The binder covers a patch on a DUF4406 domain-containing protein from Campylobacter, made up of an exposed strand edge, the helices beside it and the loops leading away from them. Much of this surface is hydrophobic side chain or open backbone, with charged residues at its rim. The binder is a 78-residue minibinder. None of the designs here has been made or assayed, so every structure and outcome is a computed prediction.

Target sequence: MRIYIATPYEAILRNGYTTLRVKSEATLGISRARALFSSSCELFSPVLEWGSRHKDMPRVEVMKLCFKALDSCDLLFIPTLLHTTDSKGIYDEWVRAKANGKMILFESAKVASLFESKLVCDEL

Starting design: MTYSEQVDRVFEDPSLSDEQARERSAPVFERFFADGGRLDWGGEAVRTRAQLRAFLREFVRDQRPELLRRAAARRAAQ

Folding the sequences together gives this model.
Amino acid sequence: MRIYIATPYEAILRNGYTTLRVKSEATLGISRARALFSSSCELFSPVLEWGSRHKDMPRVEVMKLCFKALDSCDLLFIPTLLHTTDSKGIYDEWVRAKANGKMILFESAKVASLFESKLVCDEL
Amino acid sequence: MTYSEQVDRVFEDPSLSDEQARERSAPVFERFFADGGRLDWGGEAVRTRAQLRAFLREFVRDQRPELLRRAAARRAAQ
Repeated sequence: MRIYIATPYEAILRNGYTTLRVKSEATLGISRARALFSSSCELFSPVLEWGSRHKDMPRVEVMKLCFKALDSCDLLFIPTLLHTTDSKGIYDEWVRAKANGKMILFESAKVASLFESKLVCDEL
Repeated sequence: MTYSEQVDRVFEDPSLSDEQARERSAPVFERFFADGGRLDWGGEAVRTRAQLRAFLREFVRDQRPELLRRAAARRAAQ
């Protein structure tokens, strides 16, 4: 089973942090996933795999790469990290995974409820 | 032991029927939910006991055969 680990990037930077914080939160996301998933699961972090490449690319192209990788994974995992709840990138990944019927695990049901609230508002 | 490992031990046990696998795995999912986790399947939240039973019926029907096959292959390679 291959697991896509959704962690914040631009939301962290916009709130006054550096790429060092982005990387440490992504590492924490991997650590949280290791506590939940068996060692036979392959964990994929787009932030850790592509971090330096992401900062030099247009956002539209970054999201295309992330969606391609997400579509190839069996499960979307959303850990509760710094600015997870206000990350547009994670929200967009969740919307795509939901539309495709992909298996989604949230570390926190509260985060899932906040994303659902945003979805309802966007559809009105 | 992680929730995934607890579920895998049930699903990968060839001595269990599909019904037994559903029955024994359900408490593991309920503990994950009680600990504040959330699972979505087919674009929908799995919240109630009825929704969990429906999820497990579909998942065990559609996915457990492959899980058993992979587990048998791992045992043969040991």

In the starting model, binder Arg38 and Asp40 pair backbone to backbone with target Phe106 and Ile104. Binder Phe32, Leu39, Trp41 and Phe55 cover target Met103 and Leu105, while the binder's N-terminus lies along target Ala35 to Ser38. Each variant is built on the running best and compared with it, beginning with the starting design. Mutations always refer to the binder.

Predicted binding by the Thr2→Phe, Leu39→Phe variant trails that of the running best. Binder Thr2, just ahead of the first helix, rests on target Ala35 and Leu36, and binder Leu39, in the strand, rests on target Met103 and Leu105. With both enlarged, the complex has no reliable model. Either ring could be too bulky, but this variant cannot tell us which.

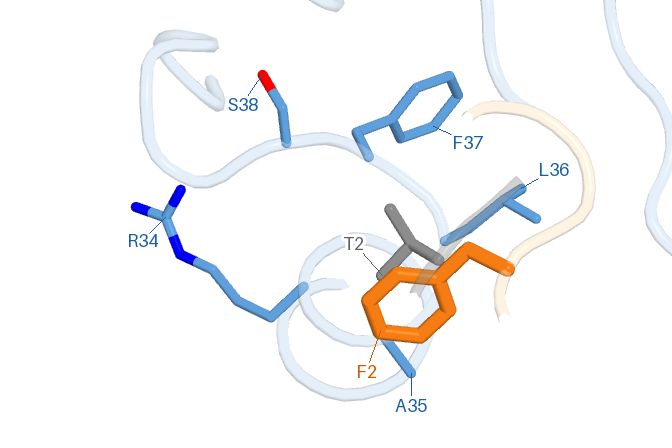
Thr2→Phe near target Ala35 and Leu36, with the old side chain in gray, the new one in orange and target residues in blue. Here and below, any dashes link polar atoms that lie close in one sampled model; the text counts only contacts that most of the models share.

Here is the call for Asp40→Glu: predicted binding is flat. This strand position keeps its backbone hydrogen bond and its packing with target Ile104. The longer side chain adds a hydrogen bond to target Trp94, and binder Gly42 gains a backbone bond to target Gly101. However, the new carboxylate also sits near target Glu116, and the repulsion may cancel those gains. Asp40 stays.

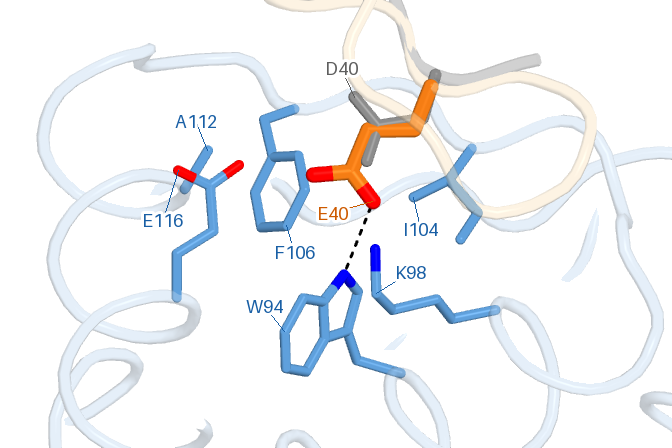
Asp40→Glu among target Trp94, Ile104 and Glu116.

So here's the deal with the Gly43→Phe variant: it is predicted to bind the target worse. Binder Gly43 lies in the loop after the strand, where its backbone hydrogen-bonds to target Lys98. The variant cannot be placed on the target with confidence. Glycine allows close approaches and unusual backbone angles, and a phenyl ring may rule out both.

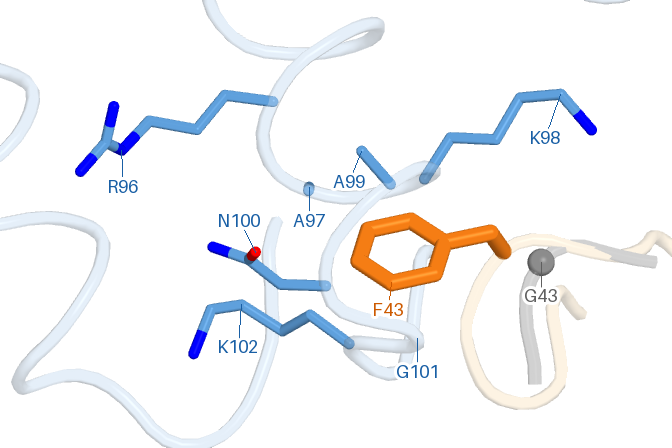
Gly43→Phe, overlaid on the earlier design's pose, near target Lys98 and Gly101.

It is through Arg38→Phe and Leu39→Asn that the binder is modified, and its predicted affinity for the target falls. Besides pairing with the target strand, binder Arg38 lies against target Phe106, Ala109 and Ala112 and forms a salt bridge with target Glu116. No dependable binding mode emerges. The variant removes that positive charge and also puts a polar amide where Leu39 meets hydrophobic surface, so either change could be responsible.

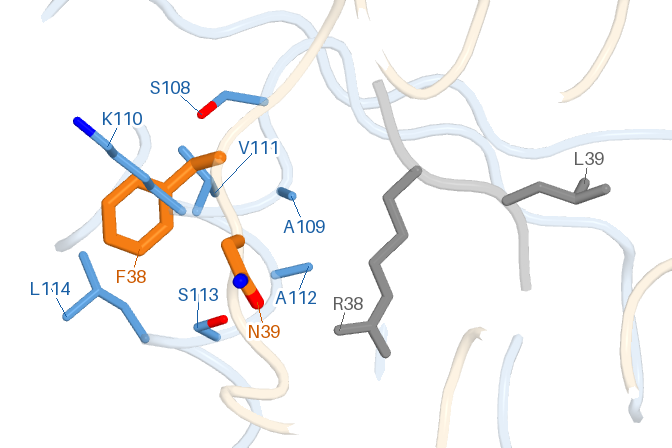
Arg38→Phe and Leu39→Asn, overlaid on the earlier design's pose, near target Ala109 and Ala112.

Modelled binding by the Ser4→Arg, Arg38→Ile variant falls short of the running best. Binder Ser4, in the first helix, makes a backbone hydrogen bond to target Leu36 and touches target Phe37. Arginine brings a long, charged side chain to that nonpolar spot, while isoleucine at 38 cannot form a salt bridge. The new contacts are too uncertain to read, and the two effects remain entangled.

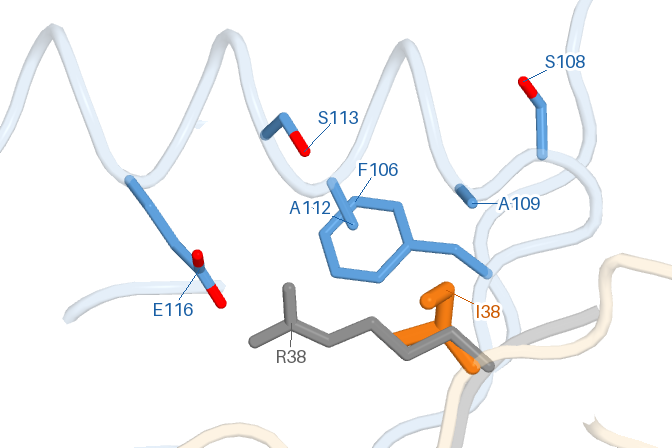
Arg38→Ile near target Phe106, Ala109, Ala112 and Glu116.

For Arg38→Leu alone, the call is that predicted binding is down. No convincing complex is modelled. Leucine could in principle replace the hydrocarbon part of arginine against target Phe106 and Ala109, but it offers nothing to target Glu116. The result suggests that this position needs length or charge as well as hydrophobic bulk.

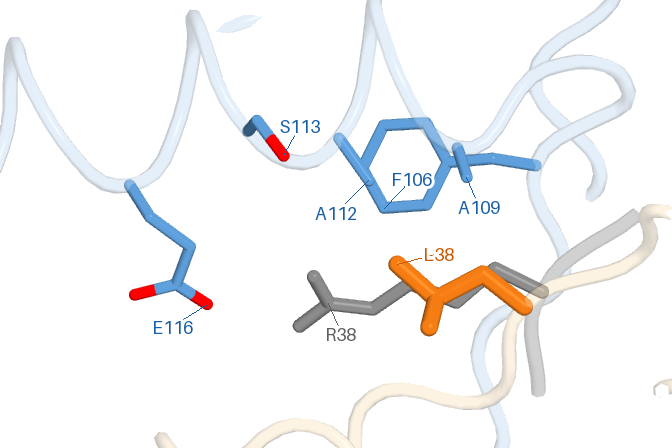
Arg38→Leu beside target Phe106, Ala109 and Glu116.

Here's the deal with Gly36→Ser: the variant is expected to bind worse. Binder Gly36 sits in the loop leading into the strand and makes a backbone hydrogen bond to target Ala109. With serine there, the binder's placement becomes uncertain. Serine has the same backbone groups, so the likelier problem is that the turn needs a shape that glycine adopts more easily.

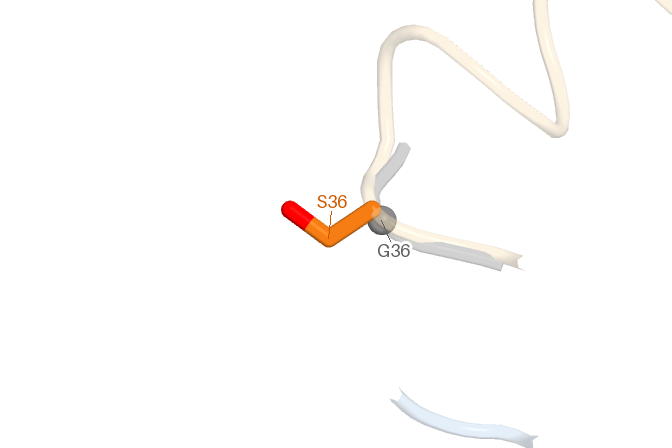
Gly36→Ser, with no target residue close enough to be drawn.

With Phe32→Arg the binder is modified in its second helix, and its computed affinity falls. The original ring leans on target Leu105, whereas the arginine variant yields no trustworthy arrangement. A charged group is costly to bury against leucine, which may explain the loss.

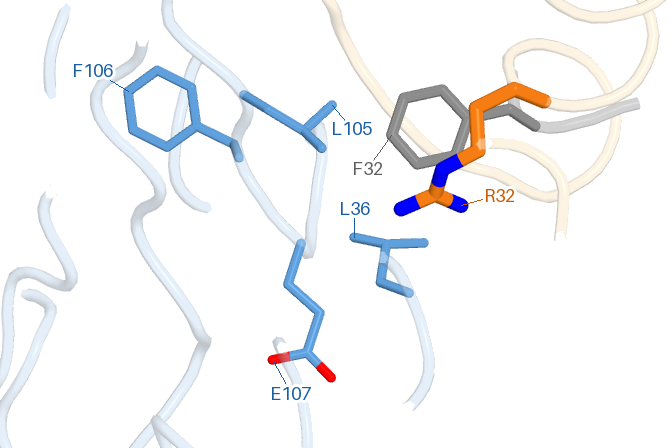
Phe32→Arg near target Leu36 and Leu105.

Predicted binding by the Asp40→Ser variant lags behind that of the running best, and its contacts cannot be assigned reliably. Serine could still supply the backbone bond to target Ile104, so the side chain seems to matter. Since glutamate is tolerated here, the position may want an acid, or simply more bulk than serine has. The original contacts do not settle which.

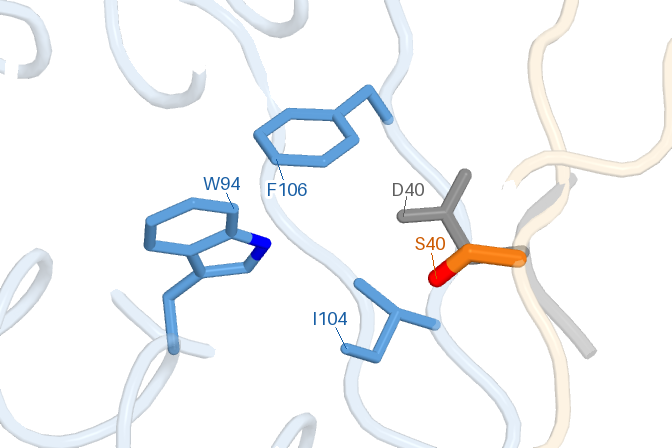
Asp40→Ser near target Trp94, Ile104 and Phe106.

The call for Leu39→Phe on its own is that modelled binding is down. The fit against target Met103 and Leu105 gives way to an ill-defined complex. Both side chains are hydrophobic, which points to size or shape as the difficulty. This mutation could account for the earlier result with Thr2→Phe, whose own effect remains unknown.

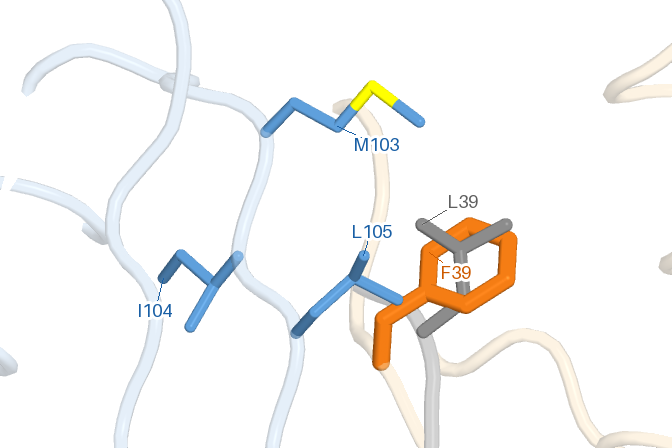
Leu39→Phe, overlaid on the earlier design's pose, beside target Met103, Ile104 and Leu105.

So here's the deal with the Tyr3→Leu variant: it is predicted to bind the target better. At the start of the binder's first helix, tyrosine only rests against target Leu36. Leucine keeps that contact and adds a backbone hydrogen bond to the same residue. Because the new bond involves no side-chain atoms, the smaller residue probably helps by letting the helix settle into a better position. This variant becomes the running best.

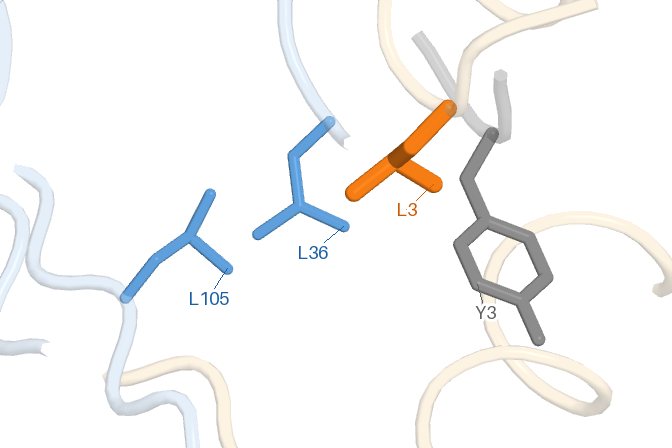
Tyr3→Leu near target Leu36 and Leu105.

It is through Ala45→Ser that the binder is modified, and its predicted affinity drops sharply. Binder Ala45 lies in the loop after the strand and has no lasting contact with the target, yet the serine variant has no well-defined bound position. The contacts do not explain this. An effect on the loop's own shape is one possibility.

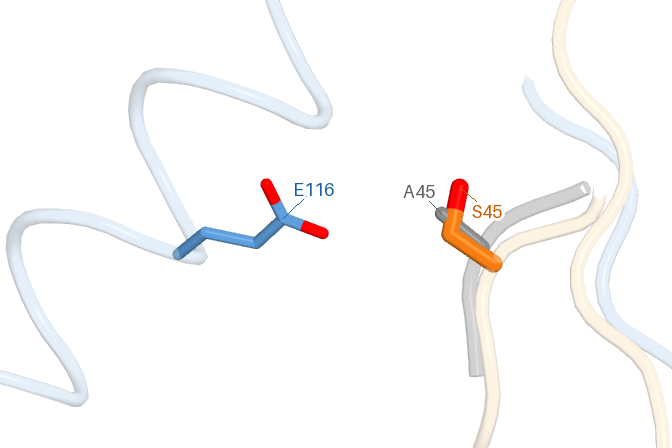
Ala45→Ser with target Glu116.

Computed binding by the Leu39→Gln variant trails that of the running best by a wide margin. Glutamine is close to leucine in size, but it presents a polar amide to target Met103 and Leu105, and the model no longer finds a credible fit. Taken with the phenylalanine result, this suggests that the site selects for both nonpolar character and shape.

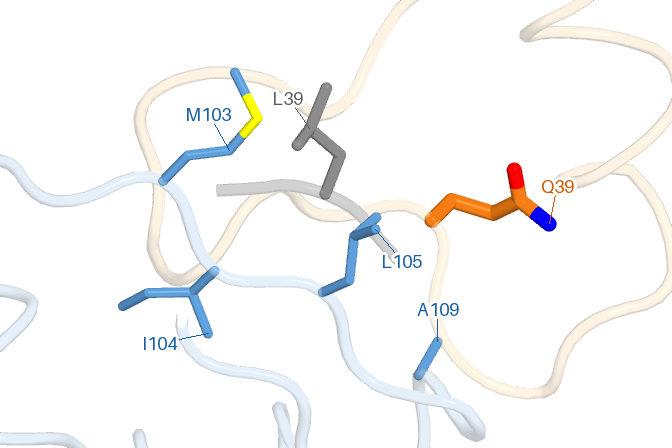
Leu39→Gln, overlaid on the earlier design's pose, near target Met103 and Leu105.

Here is the call for Phe32→Met: predicted binding is far down. In the running best, the binder's ring touches both target Leu36 and Leu105, bridging the two halves of the site. With methionine, the docking is unresolved. It is hydrophobic but slender and flexible, so a broad, rigid ring appears to be what this position needs.

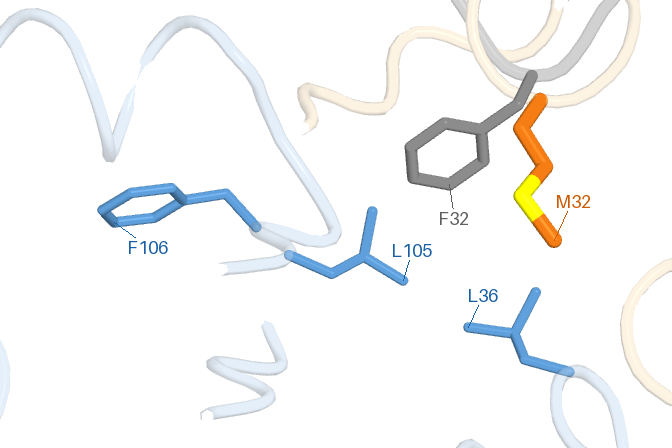
Phe32→Met near target Leu36, Leu105 and Phe106.

The deal with the Ser4→Phe variant is that it is expected to bind far better. Phenylalanine keeps the backbone bond to target Leu36 and the contact with target Phe37, and extends its packing to target Leu36 and Leu105. Serine's hydrogen bond to the backbone of target Ser38 goes, as does the backbone bond from binder Leu3, while binder Thr2 gains a bond to the backbone of target Phe37. The ring probably buries hydrophobic surface that serine leaves uncovered, outweighing the lost bonds. Phe4 joins Leu3 in the running best.

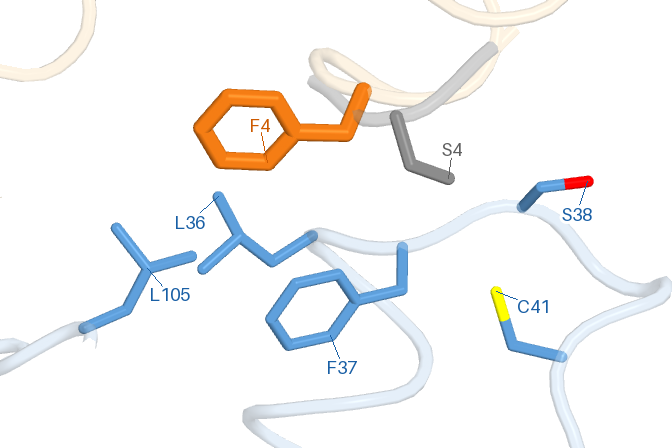
Ser4→Phe among target Leu36, Phe37, Ser38 and Leu105.

Through Phe32→Asn and Gly43→Val the binder is modified at two separate sites, and its modelled affinity falls steeply. No reliable structure results. Asparagine puts a small polar group where the ring meets target Leu36 and Leu105, and valine adds a branched side chain where the loop meets target Lys98. Both positions have been sensitive to single mutations, so neither can be singled out.

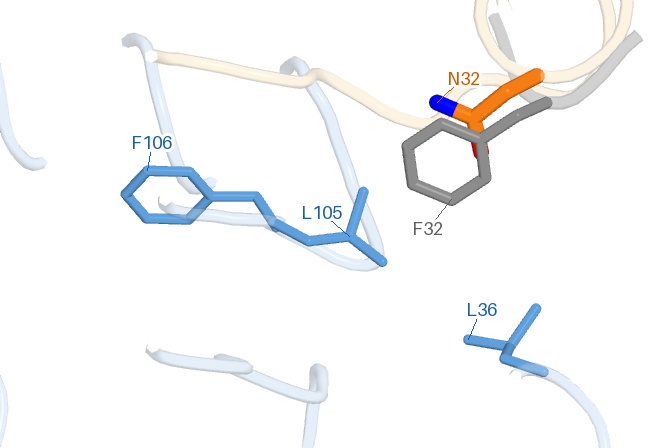
Phe32→Asn near target Leu36, Leu105 and Phe106.

Predicted binding by the Arg38→Ile variant is far behind that of the running best. This time the model shows what changes. Isoleucine retains the backbone bond to target Phe106 and the packing against target Phe106 and Ala109, but loses the contact with target Ala112 and the salt bridge to target Glu116. Binder Asp40 picks up a hydrogen bond to target Trp94, which does not make up the difference. As with leucine, the missing reach and charge are the likely cause.

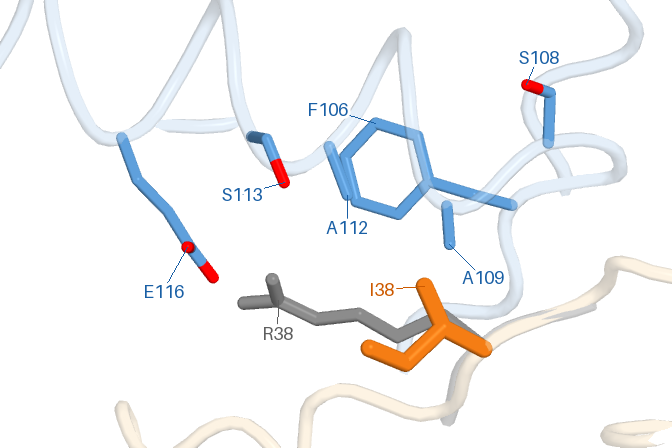
Arg38→Ile beside target Phe106, Ala109, Ala112 and Glu116.

Here is the call for Phe32→Tyr: computed binding is about level. The ring still lies against target Leu36 and Leu105, and its hydroxyl adds a hydrogen bond to the backbone of target Phe106. That bond may only repay the cost of taking the hydroxyl out of water. Tolerance of tyrosine, unlike methionine or arginine, supports the need for an aromatic ring. The running best keeps Phe32.

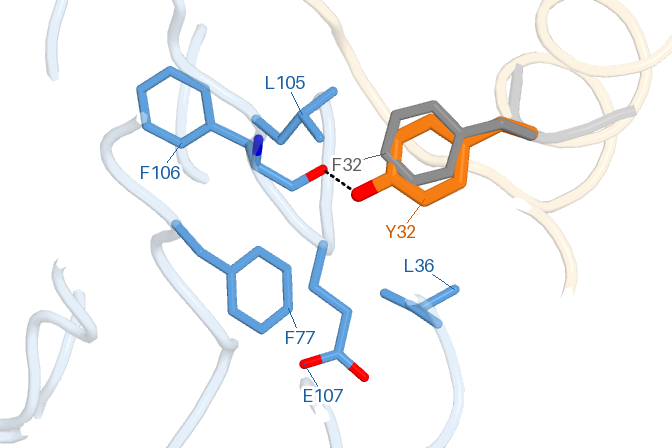
Phe32→Tyr near target Leu36, Leu105 and Phe106.

So here's the deal with the Asp8→Glu, Gly37→Val variant: it is predicted to bind better. In the binder's first helix, Asp8 only grazes target Ser38, whereas the longer glutamate hydrogen-bonds to target Ser38 and Ser40. In the loop before the strand, binder Gly37 merely brushes target Phe106, Glu107 and Ala109, whereas valine settles against target Leu105. Either mutation or both may supply the gain.

The surrounding contacts shift too. Binder Leu3 regains its backbone bond to target Leu36, and binder Phe4 trades its packing against target Leu36 and Leu105 for target Met1. Binder Thr2 stops packing against target Phe37, and binder Asp40 now lies near the like charge of target Glu116. Both mutations are carried forward.

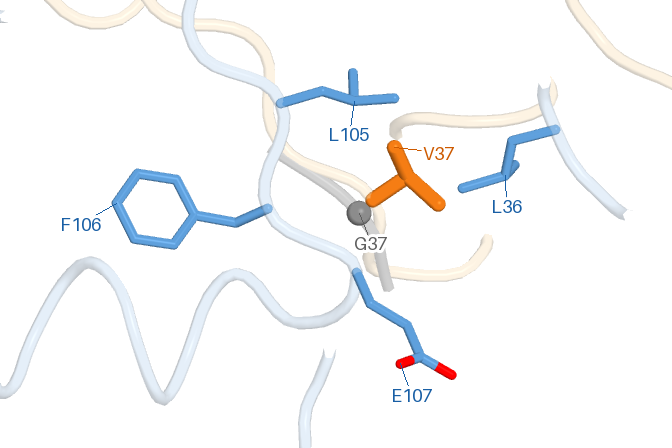
Gly37→Val near target Leu36, Leu105, Phe106 and Glu107.

The best design overall carries Tyr3→Leu, Ser4→Phe, Asp8→Glu and Gly37→Val. It is predicted to bind far better than the starting design, and its interface is modelled with confidence.

Final design: MTLFEQVERVFEDPSLSDEQARERSAPVFERFFADGVRLDWGGEAVRTRAQLRAFLREFVRDQRPELLRRAAARRAAQ

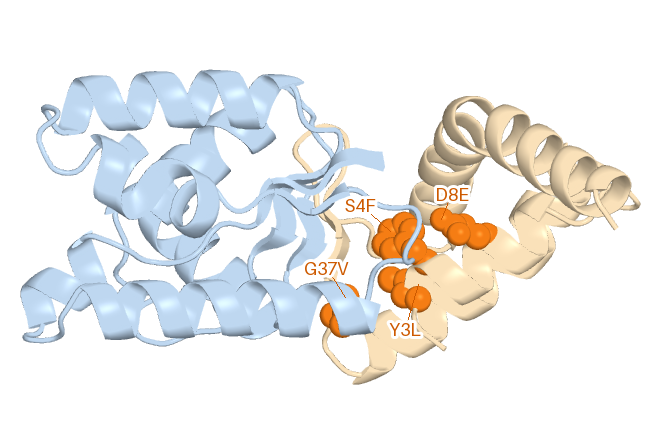
The whole final complex, with the target in pale blue, the binder in pale orange and the side chains that differ from the start as orange spheres.

For this target, the predictions favor a binder strand that pairs with target Ile104 and Phe106, with hydrophobic cover over target Met1, Leu36, Phe37, Met103 and Leu105. On the binder, that means a compact aliphatic leucine at 39, an aromatic ring at 32, leucine at 3 and phenylalanine at 4, supported by Phe55 and Phe59 in the third helix. Binder position 38 favors arginine, long enough to cross target Ala109 and Ala112 and share target Glu116 with binder Arg47. Position 40 accepts either acid. Glutamate at 8, reaching the target's serines, and valine at 37, against target Leu105, are favored as a pair.

The predictions argue against polar or bulkier residues at binder position 39, non-aromatic residues at 32, uncharged hydrophobic residues at 38 and serine at 40. They also favor leaving binder Gly36, Gly43 and Ala45 as they are. An added hydrogen bond is not enough to ensure a predicted gain, and the largest step comes from placing a ring on the hydrophobic surface beside the binder's first helix.